# Minibinder mutations at the interface with HPr

The target was the phosphocarrier protein HPr from an unclassified Streptomyces.

Target sequence: MPERHATVLCSQGLHARPAAAFARAAAETSHRITVRRTDGNPVSGSSTLMLMSLGLKEGEQVVLASDDETAGPALDHLAALLATELDGQ

Starting binder sequence: SNWMSTYEAADAMVRAVEKLLPDEDDQDALLEKLAKALRELATKKLPAATVTFTDSKGGTVTVTIEVRRLGGDRAAYSMTKNN

Predicted structure:
Amino acid sequence: MPERHATVLCSQGLHARPAAAFARAAAETSHRITVRRTDGNPVSGSSTLMLMSLGLKEGEQVVLASDDETAGPALDHLAALLATELDGQ
Amino acid sequence: SNWMSTYEAADAMVRAVEKLLPDEDDQDALLEKLAKALRELATKKLPAATVTFTDSKGGTVTVTIEVRRLGGDRAAYSMTKNN
């Protein structure tokens, strides 16, 4: 079960707009993606509101995971998105 | 008000917010309050939460979220708009 550790670098945390952008990106993969705080239970990475409910602030770490052994490149991509503002390129 | 899985409830909440509030900033603000309520319901294992929100035009929205614990980690959610 592949996992990636990432740091949220969105300057205002994973609020509504960056959460929606991440959820869209996760849904566009062919994989079932989960996101959790290091001390918490996983939520669906394609659910905007559940991502927001994690309460992630700038600088906090998360774990991205999938039950698909081929998801490594997708997880790498999603981890890199968390290092951006997610609402502007 | 129908009992739903966590994921169905979250999706229904987003859709309801989009229909209730035309302004995107108001939508985002209410979603933030709902997200905080969901986190508190889960972390404190509360049976319900009520969110009251005043939009940019002075209108108010009240949302009640109820949780039914189903054993183990499972829960079902019901959401109602109170007005």
């Amino acid at each position: 079960m592949p996992e990636r550790h990432a740091t949220v670098l969105c300057s205002q945390g994973l609020h509504a707009r960056p959460a929606a952008a991440f959820a869209r990106a996760a849904a566009e993969t062919s994989h079932r993606i989960t996101v959790r705080r290091t001390d918490g239970n996983p939520v669906s990475g394609s659910s905007t509101l559940m991502l927001m409910s994690l309460g992630l602030k700038e600088g906090e770490q998360v774990v991205l995971a999938s039950d698909d052994e081929t998801a490594g490149p997708a997880l790498d991509h999603l981890a890199a998105l968390l290092a951006t503002e997610l609402d502007g390129q | 008000s129908n009992w739903m899985s966590t994921y169905e409830a979250a999706d229904a909440m987003v859709r309801a917010v989009e229909k209730l509030l035309p302004d995107e900033d108001d939508q985002d603000a209410l979603l933030e309050k709902l997200a905080k309520a969901l986190r508190e319901l889960a972390t404190k294992k509360l049976p319900a939460a009520t969110v009251t929100f005043t939009d940019s035009k002075g209108g108010t929205v009240t949302v009640t979220i109820e949780v039914r614990r189903l054993g183990g980690d499972r829960a079902a959610y019901s959401m109602t708009k109170n007005n």

All structures and binding effects were predicted by a model, and experiments might show otherwise.

## Contacts around target M50, M52 and L54

The first variant combined D28W and A35Y in binder helix 2, and predicted affinity fell sharply. D28 had formed a salt bridge with target R17, while A35 had packed against target M52. The variant could not be docked with confidence. Lost charge or aromatic bulk could have been responsible, and the starting sequence remained the working design.

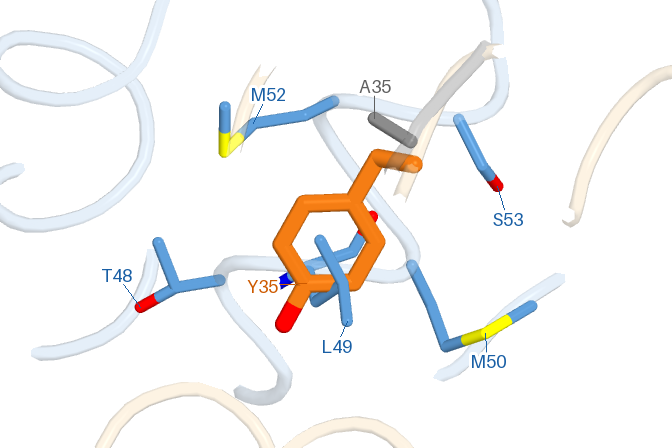
A35Y laid onto the earlier pose near target L49, M52 and S53, with the old side chain gray, the new one orange and target residues blue. These views use one predicted model apiece and draw its polar contacts as dashes; a bond that most other predictions lack is treated as absent in the text.

T6I, in helix 1, raised predicted affinity and entered the working design. Threonine and isoleucine both packed against target M50. Replacing the hydroxyl with hydrocarbon probably gave the nonpolar methionine a better partner while preserving the branched shape.

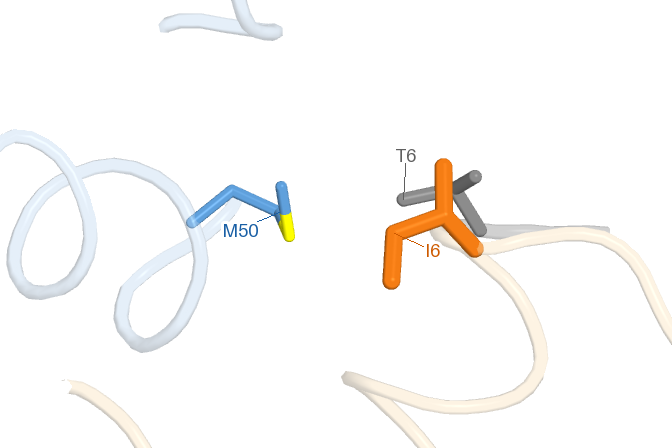
T6I beside target M50.

With I6A and R39T, predicted binding was much weaker. Alanine only grazed target M50. In helix 2, R39 had packed against target S53 and L54 and hydrogen-bonded to the L54 backbone, whereas threonine bonded only to the S53 backbone. Either shortened side chain could have contributed, and the pair was discarded.

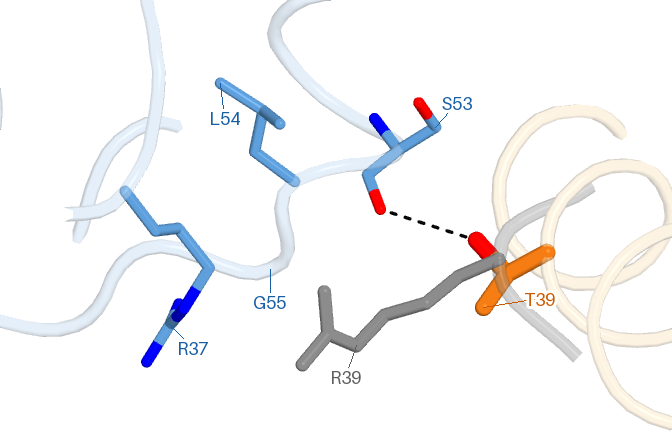
R39T with target R37, S53, L54 and G55.

## Polar contacts and neighboring packing

Y7F together with E32Q lowered predicted affinity substantially. Phenylalanine in helix 1 lost the tyrosine's hydrogen bond to the target S44 backbone and its packing on target M50. Glutamine in helix 2 lost the bond to the target A16 backbone and scarcely reached target H15 and M52. The salt bridges from binder D25 and D28 to target R17 also disappeared, so the damage could not be traced to one site.

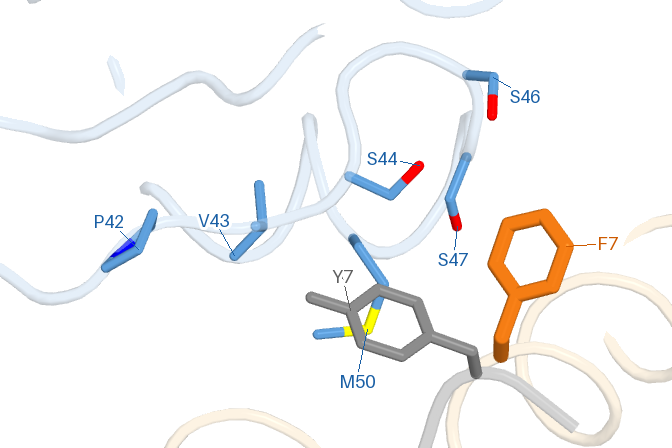
Y7F near target S44, S47 and M50.

Predicted affinity was far lower with L31I alone. Both isomers packed against target M52, so the contacts did not explain the result. Isoleucine branches closer to the backbone and may have fitted this helix 2 position less well.

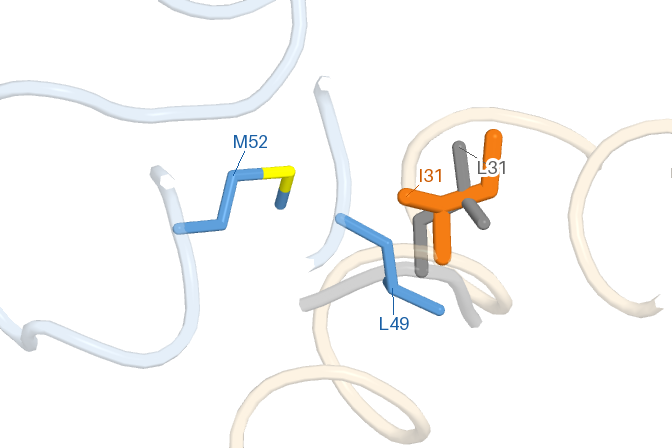
L31I beside target L49 and M52.

D28L also caused a large decrease in predicted affinity. Leucine packed against target A16 and R17 but could not replace the aspartate's salt bridge, and binder R39 lost its hold on target L54. This suggested that charge pairing mattered more at position 28 than nonpolar contact.

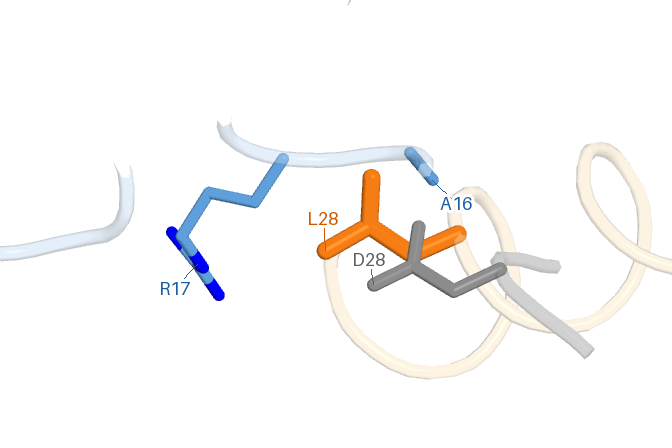
D28L with target A16 and R17.

For Y7M with R39Q, predicted binding was weaker. Methionine packed against target V43, S44 and M50 without the tyrosine's hydrogen bond. Glutamine removed a positive charge near target R37, but, like threonine, bonded to the target S53 backbone and no longer engaged L54. Any relief of repulsion apparently failed to cover the losses.

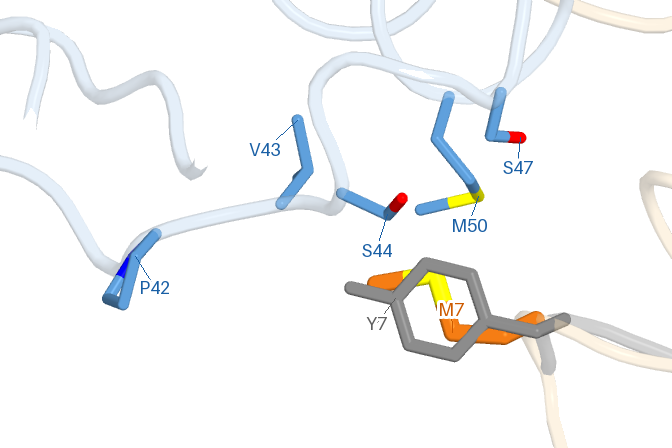
Y7M near target V43, S44 and M50.

Combining I6L and E24L made predicted affinity fall steeply. L6 still packed against target M50. In helix 2, E24 had only brushed target R17, and L24 made no stable contact. Elsewhere, binder D25 lost its salt bridge to target R17, and binder M13 lost its packing on target L49. These indirect changes may have mattered, but neither mutation was tested alone.

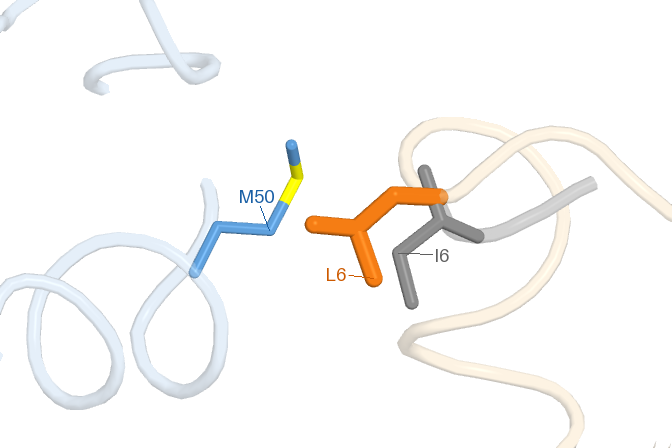
I6L beside target M50.

R39Y by itself decreased predicted affinity. Tyrosine made only marginal contact with target S53 and none with L54. Arginine's reach and backbone hydrogen bond therefore seemed to outweigh its proximity to the like-charged target R37. The working design still carried only T6I.

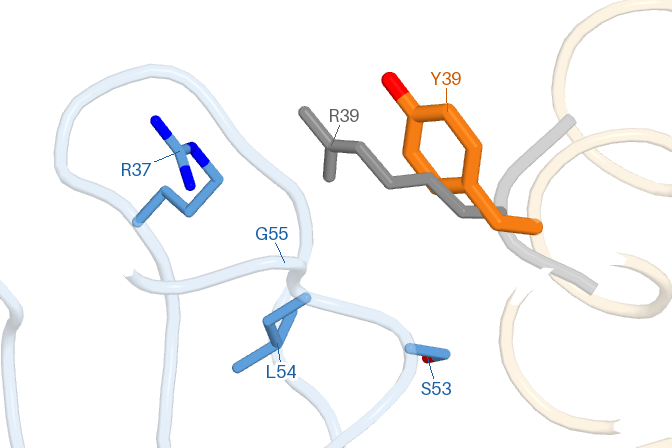
R39Y with target R37, S53, L54 and G55.

## Helix 1 and the contacts near target H15 and R17

When A10I was paired with E32D, predicted affinity dropped markedly. A10, in helix 1, had packed against target L49 and M50, and E32 had reached target H15, A16 and M52. No reliable binding arrangement emerged. Crowding at position 10 and the shorter reach of aspartate were both possible causes.

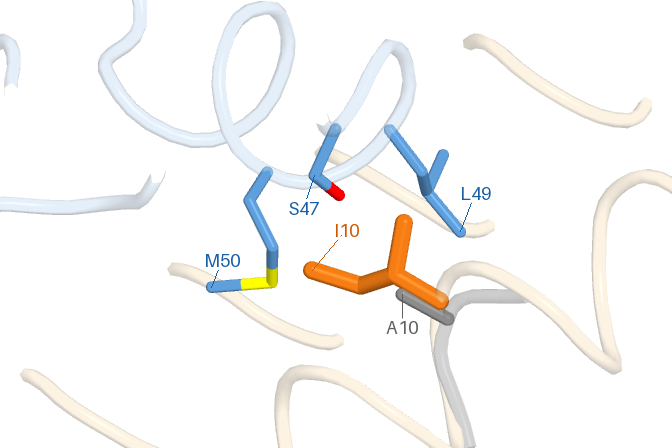
A10I laid onto the earlier pose near target S47, L49 and M50.

N2I with E32D increased predicted affinity, and both mutations were carried forward. Position 2, in a binder loop, had no persistent target contact before or after. D32 lost the hydrogen bond to the target A16 backbone and only skimmed that region, while binder V14 and L34 gained packing on target L49. That packing may have helped. Aspartate was evidently tolerated here, making A10I the likelier problem in the preceding variant.

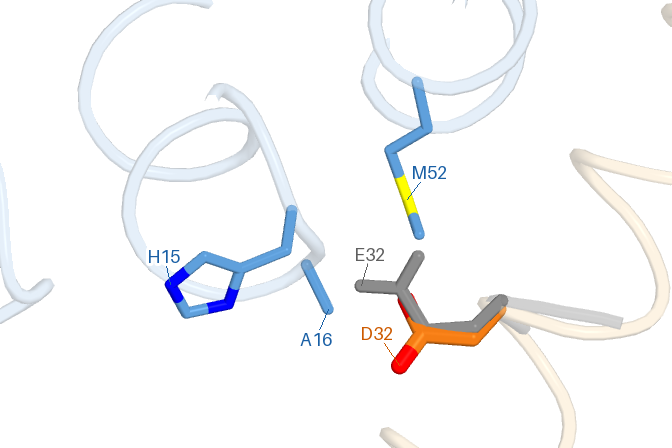
E32D with target H15, A16 and M52.

Y7A and E24P together gave much weaker predicted binding and were not retained. In the working design, Y7 had hydrogen-bonded to the target P42 backbone and packed against target V43, S44 and M50, while E24 had formed a salt bridge with target R17. Neither replacement kept a stable contact, and binder L34 lost its packing on target L49. Proline may also have disturbed helix 2.

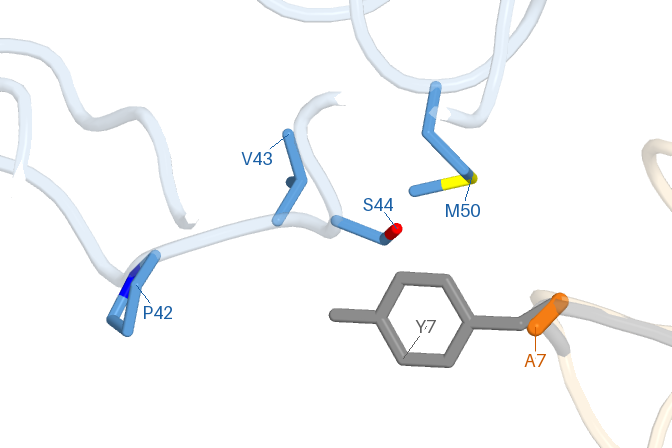
Y7A near target P42, V43, S44 and M50.

The reversion D32E left predicted affinity essentially unchanged, so the working design kept D32. Glutamate restored packing on target H15 and M52 and the bond to the target A16 backbone, without an evident net benefit. The earlier gain therefore probably came from N2I, although that residue had no direct contact to explain it.

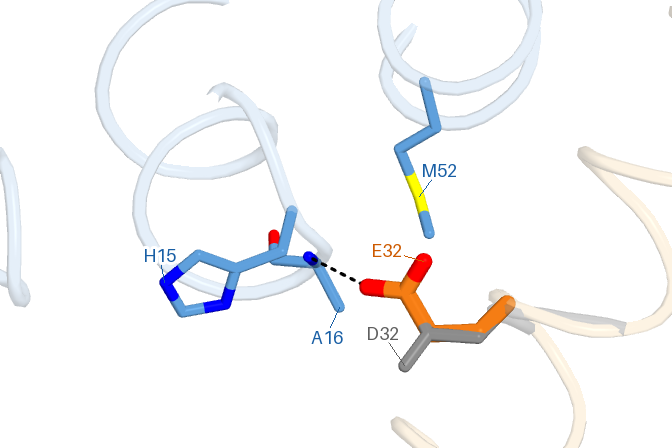
D32E with target H15, A16 and M52.

With Y7A and D32E together, predicted affinity rose, and this variant became the working design. E32 regained the same contacts, while A7 kept just a slight touch on target M50. Because D32E alone had been neutral, the gain pointed to Y7A, at least alongside E32, though the contacts did not reveal why. Tyrosine was dispensable in this setting, which cast suspicion on E24P in the earlier pairing.

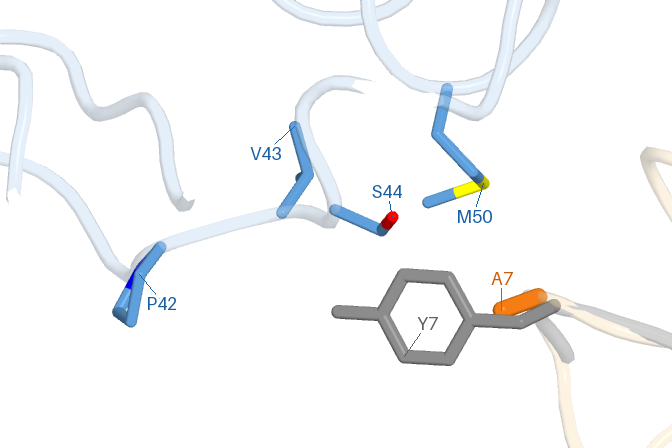
Y7A beside target P42, V43, S44 and M50.

## Packing around target L49

Predicted affinity was far lower for A10F with A35M. The alanines had sat against target L49 and M50, and against target M52, respectively. With the larger residues, the binder's placement became uncertain. As with A10I and A35Y, this was consistent with limited room, although neither site was enlarged on its own.

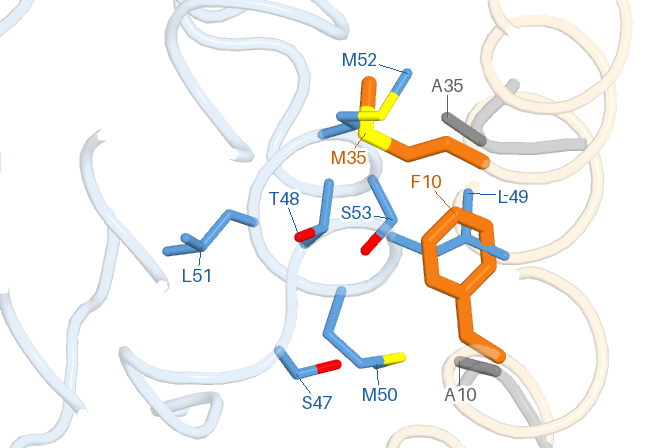
A10F and A35M laid onto the earlier pose near target L49, M50 and M52.

I6V with A10M greatly decreased predicted affinity. The binder shifted: V6 left target M50 and only grazed L49, while M10 packed against target T48 and L49. Binder M13 and V14 lost their packing on target L49, and binder D11 lost a hydrogen bond to target S47. The longer side chain at position 10 may have displaced helix 1, though valine could also have contributed.

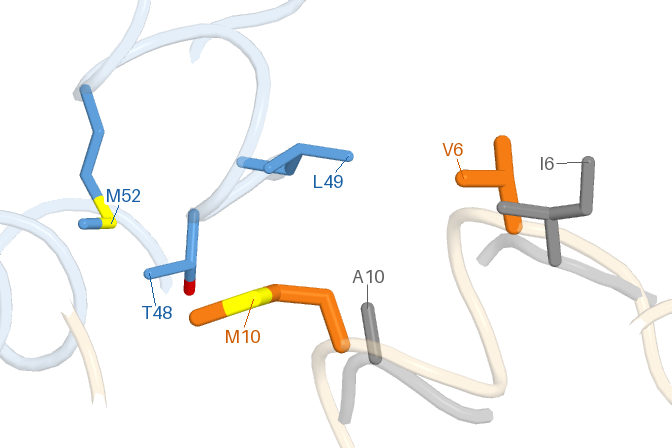
A10M and I6V near target T48, L49 and M52, with the old binder laid onto the new pose.

## The resulting interface and its preferences

The best design carried N2I, T6I and Y7A, with E32 restored. Its interface was modelled with confidence, and its predicted affinity was much higher than that of the starting binder.

Final binder sequence: SIWMSIAEAADAMVRAVEKLLPDEDDQDALLEKLAKALRELATKKLPAATVTFTDSKGGTVTVTIEVRRLGGDRAAYSMTKNN

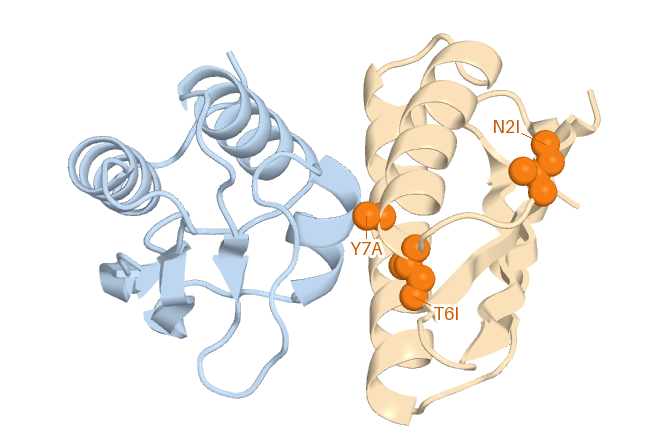
The final complex, with the target pale blue, the binder pale orange and side chains differing from the start shown as orange spheres.

The predictions favored a close nonpolar fit around target L49, M50 and M52. Binder M13, V14, L34 and L38 packed against target L49, with isoleucine favored at position 6 against target M50 and leucine at position 31 against target M52. Alanine appeared best suited to binder positions 10 and 35, since every variant enlarging them fared much worse. Alanine at position 7 and isoleucine at position 2 were also favored, for less clear reasons.

Around this core, the predictions favored acidic binder residues at 24, 25 and 28 facing target R17, with the clearest evidence for D28. They also favored binder R39 reaching the target L54 backbone, while position 32 accepted either glutamate or aspartate. The changes they argued against were added bulk at binder positions 10 and 35, isoleucine at 31, replacement of R39, and removal of negative charge beside target R17.